# Nanobody substitutions against a Bacteroidota tetratricopeptide repeat protein

The nanobody covered a mostly helical surface of its target, a tetratricopeptide repeat protein from Bacteroidota. The helices presented aromatic and aliphatic side chains among polar and charged ones, and a connecting loop added acidic residues. All structures and binding effects described here were computed, not measured.

Target sequence: MSNRLDQLRALLADEPRDTFLRYAIALELKRLERTDEALADLEALVRDEPKHIATYYQLATMLTDAGRTKEAIEACEAGALQCIVVGDRKTRAELLGLKESLEEEQA

Starting nanobody (VHH) sequence: QVQLVESGGGLVQPGGSLRLSCAASGFTVSDSYMTWVRQAPGKGPEWIAVIVDDTPYDRTDSTKGRFTISRDNAKNTLYLQMTSLKPEDTALYYCAKLDFYQLEIEYRGPGTQVTVSS

The two are predicted to dock like this:
């Protein structure tokens, strides 16, 4: 039961495309162990807000935990590219590190 | 280095108003997710509101409509305007910077005490 999720969704109803609210909802779904819903929301958010870097990071780590390694690598690559666009060197390094780690496990 | 310093607390009568300030240094408030949190004796921390790109998001029902989070980007300062104060609002109030990825408190100030008593 999540009173917090209901509050966030009520706020989102007034601002349906609000990036912060959409991201916060996905994190709340993850906390509630509703992982498939969280992933679907994060995947939609990547499409709608490609410059929101935190989305790629969460998506990559959650896909990794779900065993969806190829998709996790793709999320790392897409996120690392957007990090160049927005100038986020730290997050780019973290995403590339995760990608390399995943590639080594598949080798 | 990151520093957050709150001010504006004090003793106030029920029904009164206060404005809390949070001066930030070491980072840019306008590039950050900022929040006010309160903690009353014997209770856990209670998140009052978060501000993102000048849009406030209330997190505590009992303060909604009475407390307003805002910021002044030129002064790198966060505010909490409190009105219609009640004895139940007595607490240590602190500002905090949220981590962008997990939306958890990354840095916080030492806080400023608000005491509502007749």
């Amino acid at each position: 039961m999540s009173n917090r999720l209901d509050q966030l969704r009520a706020l989102l109803a007034d601002e349906p495309r609000d990036t912060f609210l959409r991201y916060a909802i996905a994190l709340e779904l993850k906390r509630l162990e509703r992982t498939d819903e969280a992933l679907a929301d994060l995947e939609a958010l990547v499409r709608d807000e490609p410059k929101h870097i935190a989305t790629y990071y969460q998506l990559a780590t959650m896909l990794t935990d779900a065993g969806r390694t190829k998709e996790a690598i793709e999320a790392c690559e897409a996120g690392a590219l957007q990090c160049i666009v927005v100038g986020d060197r730290k997050t780019r390094a973290e995403l590339l590190g995760l990608k390399e780690s995943l590639e080594e496990e598949q080798a | 280095q990151v520093q957050l310093v709150e001010s504006g607390g004090g003793l106030v009568q029920p029904g009164g108003s206060l404005r809390l300030s949070c001066a930030a240094s070491g980072f840019t408030v306008s590039d950050s997710y900022m929040t006010w949190v309160r903690q009353a004796p014997g209770k856990g921390p209670e998140w009052i509101a978060v501000i993102v790109d000048d849009t406030p998001y209330d997190r505590t029902d009992s303060t909604k409509g009475r407390f307003t989070i805002s910021r002044d980007n030129a002064k790198n300062t966060l505010y909490l305007q409190m009105t219609s104060l009640k004895p139940e609002d007595t607490a240590l109030y602190y500002c905090a910077k949220l981590d962008f990825y997990q939306l958890e408190i990354e840095y916080r100030g030492p806080g400023t005490q608000v005491t509502v008593s007749s």

Residues are numbered sequentially along each chain, not by an antibody scheme. Every substitution was made in the binder, and each variant was built on the running best and compared with it.

## Trial 1: T55K+R59E

In CDR2, T55 had no lasting contact with the target, while R59 lay against the similarly charged target R4. In the T55K+R59E variant, predicted recognition of the target was better. K55 formed salt bridges with target E15 and D18, and E59 only grazed target R4, Q7 and L8. Charge pairing with the acidic loop was a plausible cause, though this trial could not separate the substitutions. Both were carried forward.

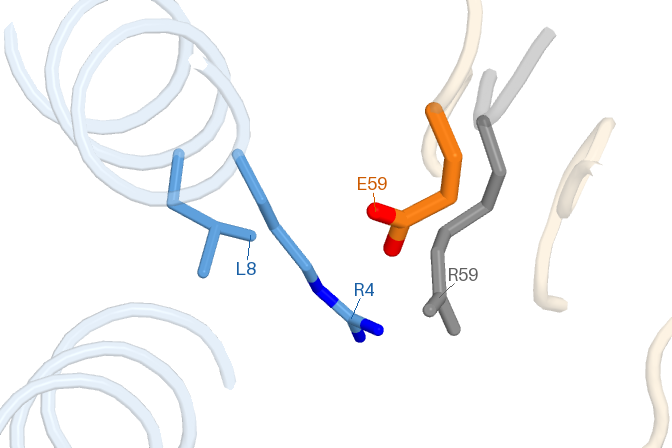
R59E near target R4 and L8, with the old side chain in gray, the new one in orange and target residues in blue. Throughout, dashed lines are the polar contacts of just the one model drawn; some don't hold up in repeat predictions, and the text doesn't count them.

## Trial 2: L103F

L103 in CDR3 nestled among target F20, Y23, A24 and L27. Against the running best, L103F was predicted to bind far more weakly. The variant could not be placed reliably on the target, so its contacts were unknown. A rigid aromatic ring may have been too bulky for a space that suited leucine. L103 stayed.

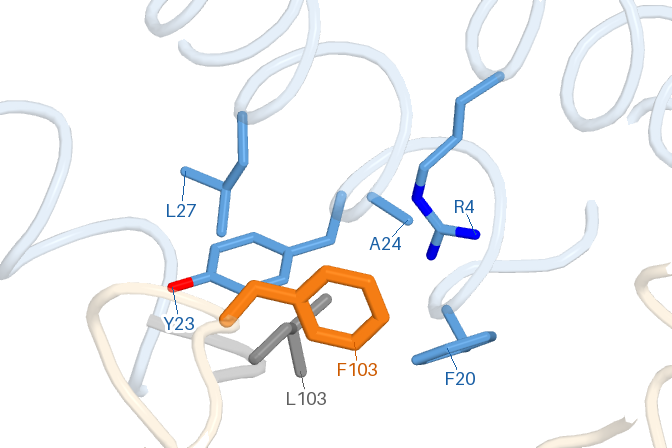
L103F with target R4, F20, Y23, A24 and L27.

## Trial 3: Y33D+Y57R

Binder Y33 in CDR1 rested on target F20. Binder Y57 in CDR2 contacted target D18, F20 and L21 and hydrogen-bonded to D18. With Y33D+Y57R in place, modelled binding was much weaker than for the running best. No dependable pose emerged. Putting charges where aromatic rings had covered a hydrophobic patch was probably costly, but the share of each change was unclear. Neither was kept.

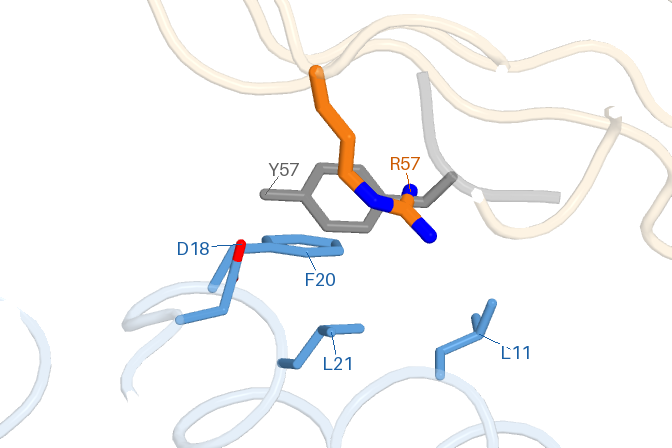
Y57R with target L11, D18, F20 and L21, the variant laid onto the earlier design's pose.

## Trial 4: Y101L

Y101 in CDR3 lay against target A54, Y57 and T91, with a hydrogen bond to T91 and backbone hydrogen bonds to target Y23 and Q58. According to the prediction, Y101L made the binder better at holding the target. Leucine kept the backbone bonds and the packing against target A54 and Y57, but lost the T91 contacts. The tyrosine's hydrogen bond was apparently dispensable, and a smaller hydrophobic side chain may have fitted more comfortably. Y101L joined the running best.

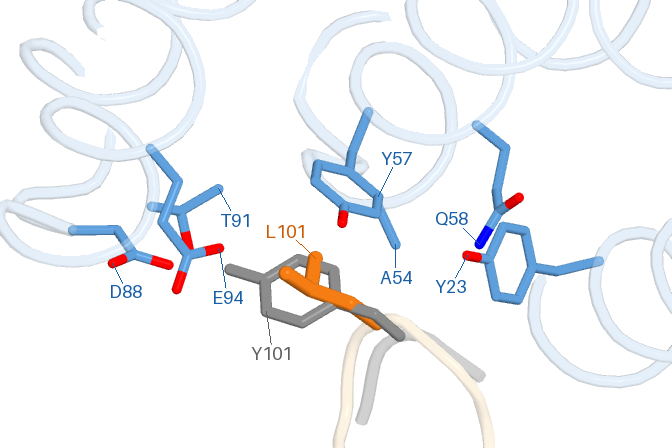
Y101L with target Y23, A54, Y57, Q58, D88, T91 and E94.

## Trial 5: L103F

L103, still touching target F20, Y23, A24 and L27, was changed to phenylalanine in the design that now carried L101. For this binder, L103F was predicted to hinder binding severely. Again there was no trustworthy pose. The smaller residue at binder position 101 had seemingly made no room for a ring at 103, and the variant was dropped.

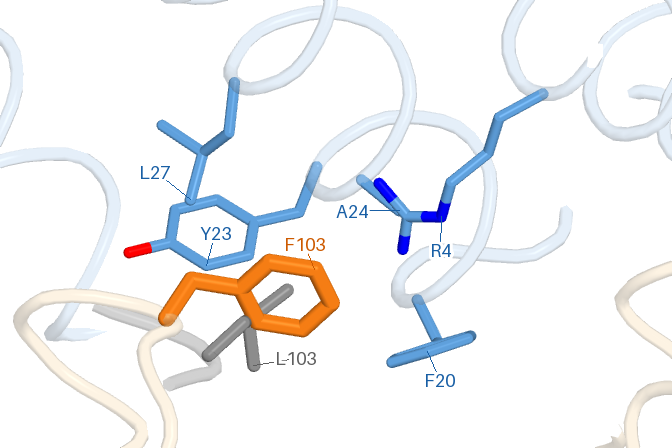
L103F beside target R4, F20, Y23, A24 and L27.

## Trial 6: V50L+L101W

V50 in CDR2 touched target F20, and binder L101 packed against target A54 and Y57. In the V50L+L101W variant, computed recognition of the target was far poorer. L50 still met F20, while W101 kept leucine's packing and backbone bonds and reached target T91. Binder W47 also gained contact with target R4, and binder Y57 with target L11. These contacts did not explain the loss, although either larger side chain might have strained the fit. The pair was set aside.

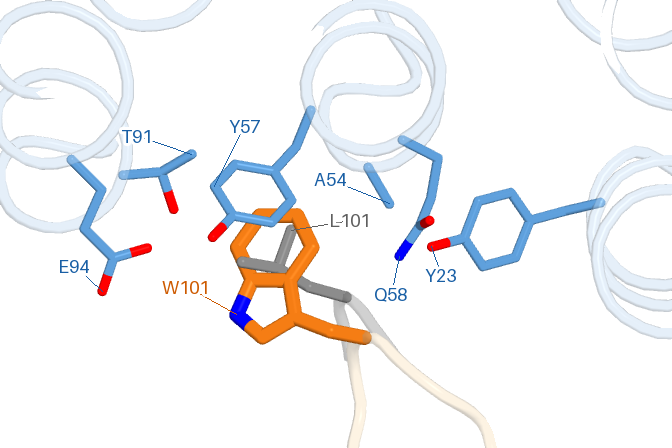
L101W with target Y23, A54, Y57, Q58, T91 and E94.

## Trial 7: Y33L+V52I

Y33 in CDR1 and V52 in CDR2 both pressed against target F20. Compared with the running best, Y33L+V52I came out much weaker in predicted binding. I52 maintained its contact, but L33 had no consistent partner. Loss of the tyrosine ring was a likely contributor, though crowding by isoleucine could not be excluded. Y33 and V52 remained.

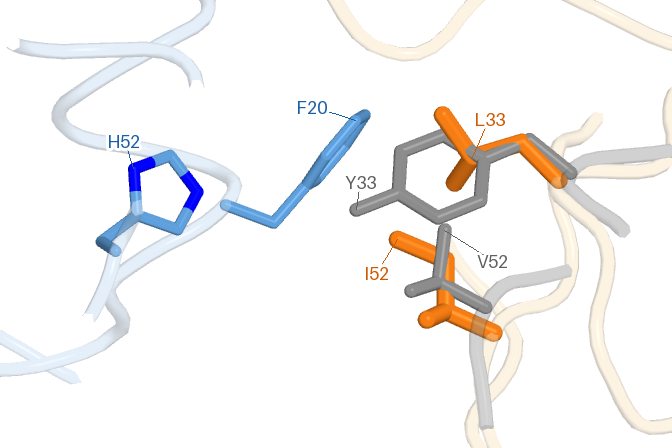
Y33L+V52I with target F20 and H52.

## Trial 8: K55D

K55 in CDR2 was salt-bridged to target E15 and D18. With K55D in place, binding was expected to be far weaker than for the running best. Aspartate made no stable contact and was presumably repelled by the acidic loop. This single substitution supported the value of a positive charge here, and lysine was retained.

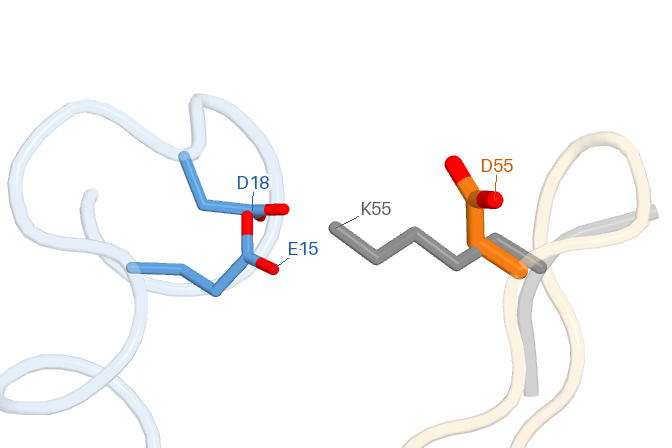
K55D with target E15 and D18.

## Trial 9: E59D

In the model of the running best, E59 in CDR2 formed a salt bridge with target R4. According to the prediction, E59D left the binder about as good at holding the target. The shorter aspartate lost the bridge and merely brushed target L11, while binder W47 came against R4. Either the bridge was worth little or the new packing offset its loss. E59 stayed in the running best.

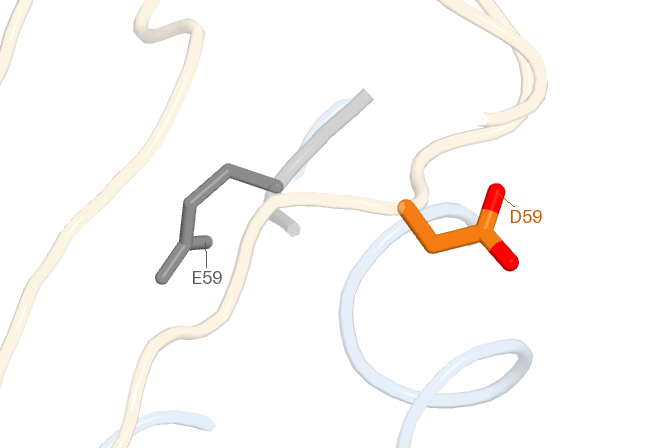
E59D with the old binder laid onto the new pose and no target residue close enough to be drawn.

## Trial 10: Y57I

Binder Y57 hydrogen-bonded to target D18 and lay across D18, F20 and L21. For this binder, Y57I greatly hindered modelled binding. Isoleucine still touched target F20 and L21 but lost all contact with D18. Hydrophobicity alone seemed insufficient where tyrosine had offered both a flat ring and a hydroxyl group. The substitution was not adopted.

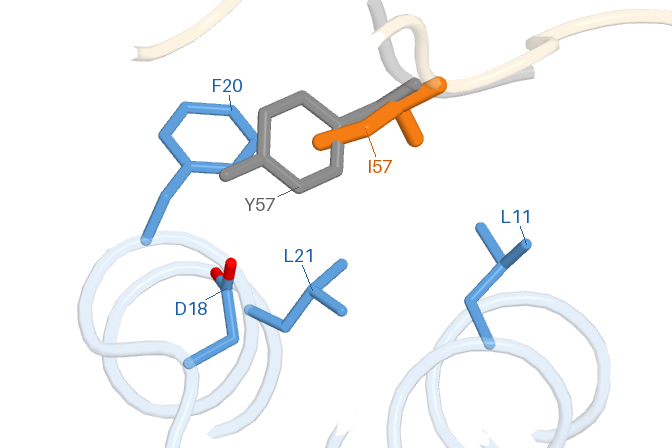
Y57I with target L11, D18, F20 and L21.

## Trial 11: L101D

Binder L101 contacted target A54 and Y57, and its backbone bonded to target Y23 and Q58. In the L101D variant, predicted recognition was much poorer. The backbone bonds survived and binder W47 gained contact with target R4, but the packing at position 101 disappeared. That loss, along with the cost of shielding a charge from water, probably accounted for the result. Leucine was kept.

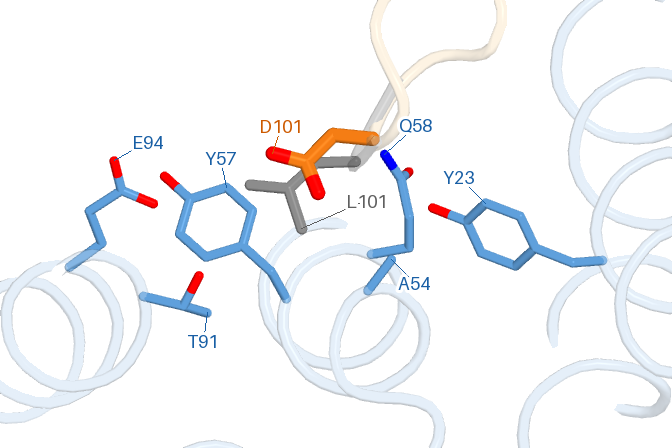
L101D with target Y23, A54, Y57, Q58, T91 and E94.

## Trial 12: Y33M+Y57D

Binder Y33 and Y57 both touched target F20, and the latter also contacted target L21 and hydrogen-bonded to target D18. Relative to the running best, computed binding of Y33M+Y57D was far weaker. Its position on the target was uncertain. Removing both rings and introducing an acid near D18 could each have contributed. The running best was unchanged.

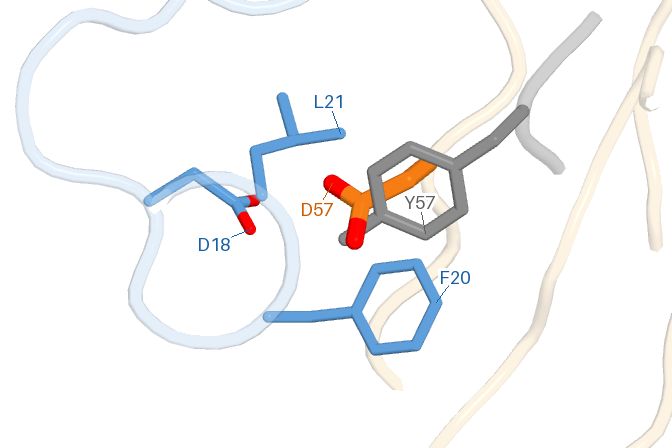
Y57D with target D18, F20 and L21.

## Trial 13: E59R

Binder E59, salt-bridged to target R4, was returned to the starting arginine. With E59R in place, predicted binding was stronger than for the running best. R59 packed against R4 despite their like charges and made a backbone hydrogen bond with target Q7. Binder framework residue D61 also bonded to Q7, while binder V50 lost its packing against target F20.

Packing and hydrogen bonding apparently outweighed charge pairing here. The result also suggested that T55K had supplied the gain in trial 1. E59R was carried forward.

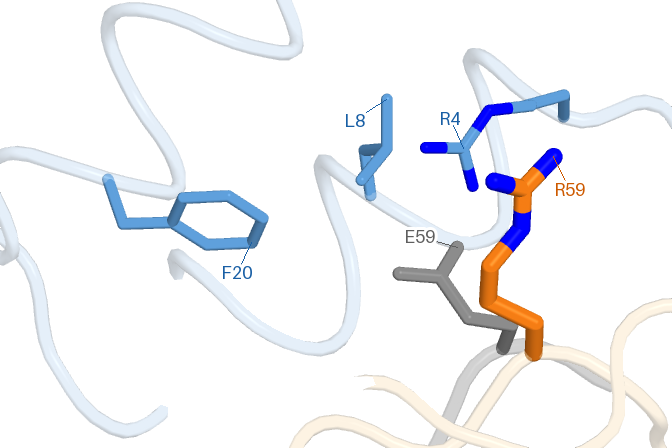
E59R with target R4, L8 and F20.

## Trial 14: F100K

F100 in CDR3 rested against target A54. According to the prediction, F100K improved the binder's hold on the target. Lysine only skimmed target Y23 and A54, and binder D61 lost its bond to target Q7, so the contacts did not explain the gain. Lysine may have suited a partly exposed position or felt a longer-range attraction to acidic target residues. F100K entered the running best.

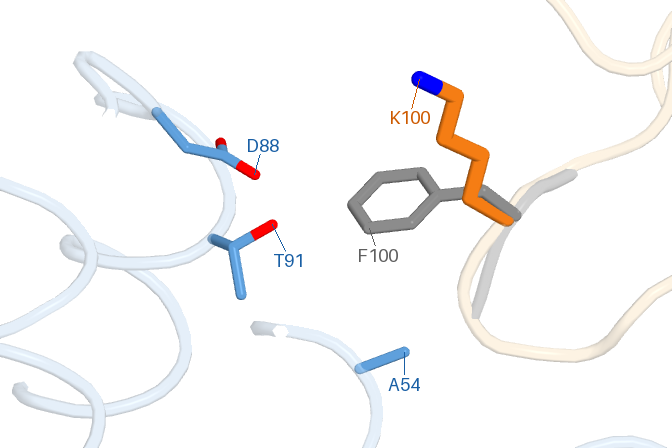
F100K with target A54, D88 and T91.

## Trial 15: V52R+Q102M

V52 in CDR2 sat against target F20, while Q102 in CDR3 made only glancing contact with target L27, Y57 and Q58. For this binder, V52R+Q102M was predicted to hinder binding strongly. R52 found no steady partner, and M102 remained peripheral. Binder R59 left target R4, although binder V50 regained target F20 and binder D61 regained target Q7. A long, charged side chain beside F20 was a plausible cause, but this trial alone could not assign it. Neither change was kept.

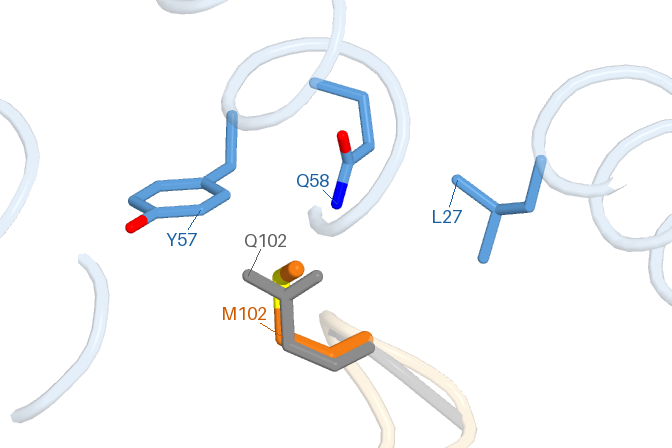
Q102M with target L27, Y57 and Q58.

## Trial 16: V50M

V50 in CDR2 now scarcely reached target F20. In the V50M variant, modelled recognition of the target was poorer. Methionine packed against F20 and binder W47 met target L11, but binder R59 lost contact with target R4. The longer side chain may have shifted the neighboring interface, gaining contacts at the expense of overall fit. Valine stayed.

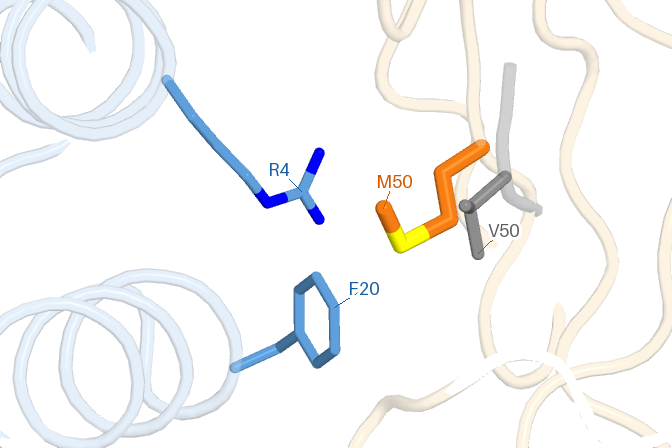
V50M with target R4 and F20.

## Trial 17: L103W

Binder L103 occupied the patch formed by target F20, Y23, A24 and L27. Set against the running best, L103W was far weaker in predicted binding. No reliable bound arrangement was obtained. As with phenylalanine, the simplest inference was that the site could not accommodate an aromatic ring. L103 was retained.

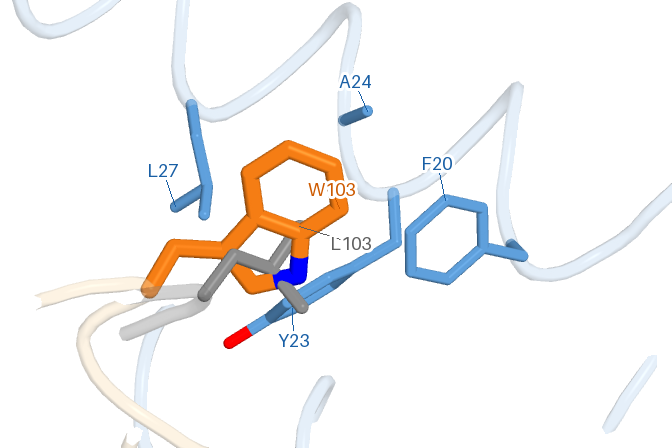
L103W with target F20, Y23, A24 and L27.

## Trial 18: L101V

In the running best, binder L101 touched target A54, Y57 and T91 and kept its backbone bonds to target Y23 and Q58. With L101V in place, computed binding was much weaker. Valine preserved those bonds but packed only against A54. Binder V50 gained packing against target F20, and binder R59 lost it against target R4. Valine was probably too short to span the site, and it was not adopted.

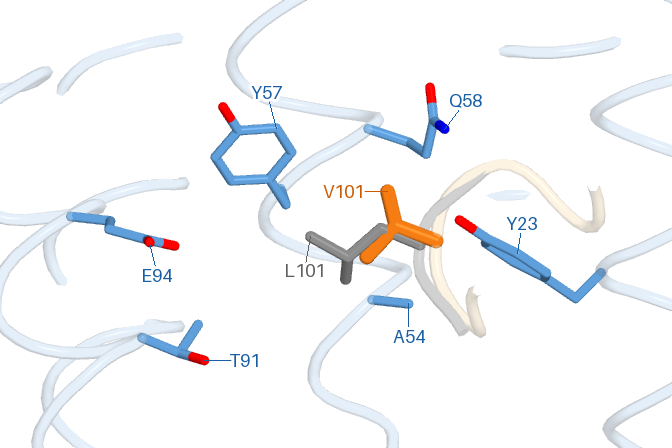
L101V with target Y23, A54, Y57, Q58, T91 and E94.

## Trial 19: Q102M

Binder Q102, which lightly brushed target L27, Y57 and Q58, was replaced on its own. According to the prediction, Q102M made the binder neither appreciably better nor worse at holding the target. Methionine grazed the same residues, consistent with a side chain that contributed little. This pointed to V52R as the main source of the loss in trial 15. Q102 stayed.

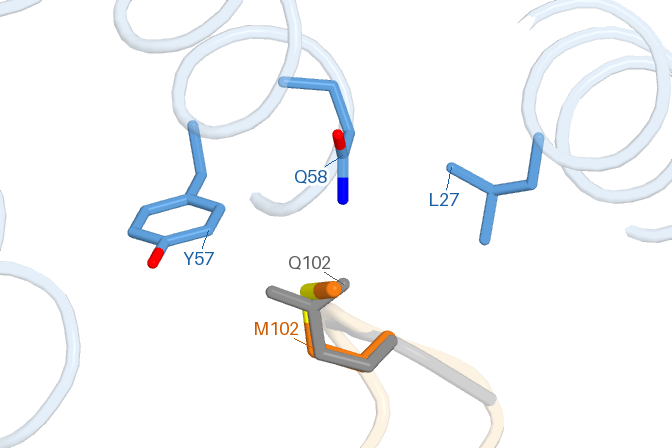
Q102M beside target L27, Y57 and Q58.

## The overall best: T55K+F100K+Y101L

The best design differed from the start by T55K+F100K+Y101L, with position 59 back at arginine. It was predicted to bind far better than the starting nanobody, and its interface was modelled with confidence.

Final sequence: QVQLVESGGGLVQPGGSLRLSCAASGFTVSDSYMTWVRQAPGKGPEWIAVIVDDKPYDRTDSTKGRFTISRDNAKNTLYLQMTSLKPEDTALYYCAKLDKLQLEIEYRGPGTQVTVSS

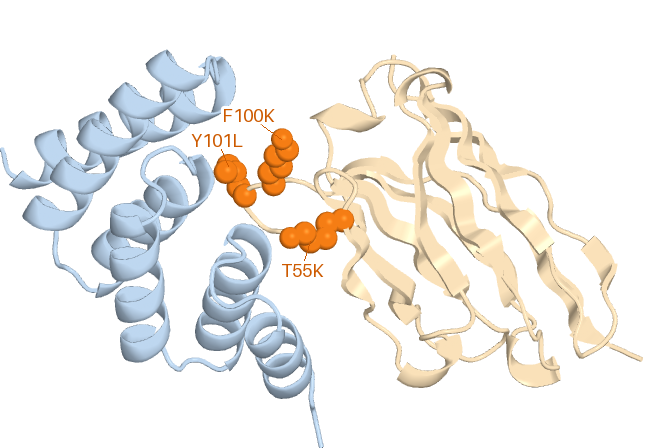
The whole final complex, with the target in pale blue, the binder in pale orange and the side chains that differ from the start as orange spheres.

## What this target wants from a binder

The predictions favored closely fitted hydrophobic cover for target F20 and its neighbors, supplied by binder Y33, V52, Y57 and L103. Tyrosine suited binder position 57, where it also hydrogen-bonded to target D18, and leucine suited 103. The evidence for Y33 and V52 was less direct, since they were changed only in pairs. At the patch formed by target A54, Y57 and T91, leucine was the favored residue at binder position 101, ahead of tyrosine and well ahead of valine or aspartate, with its backbone bonded to target Y23 and Q58.

Around these patches, the predictions favored lysine at binder position 55, facing target E15 and D18. They also preferred arginine to glutamate at 59, despite the nearby target R4, and lysine to phenylalanine at 100, for reasons the contacts left open. Binder position 102 accepted glutamine or methionine.

The binder changes to avoid, on these predictions, were aromatic rings at 103, aspartate at 55 or 101, a shortened side chain at 101, loss of the tyrosine at 57, methionine at 50 and probably arginine at 52. Added contacts did not reliably mean better predicted binding, and the size and shape of each side chain appeared to matter more.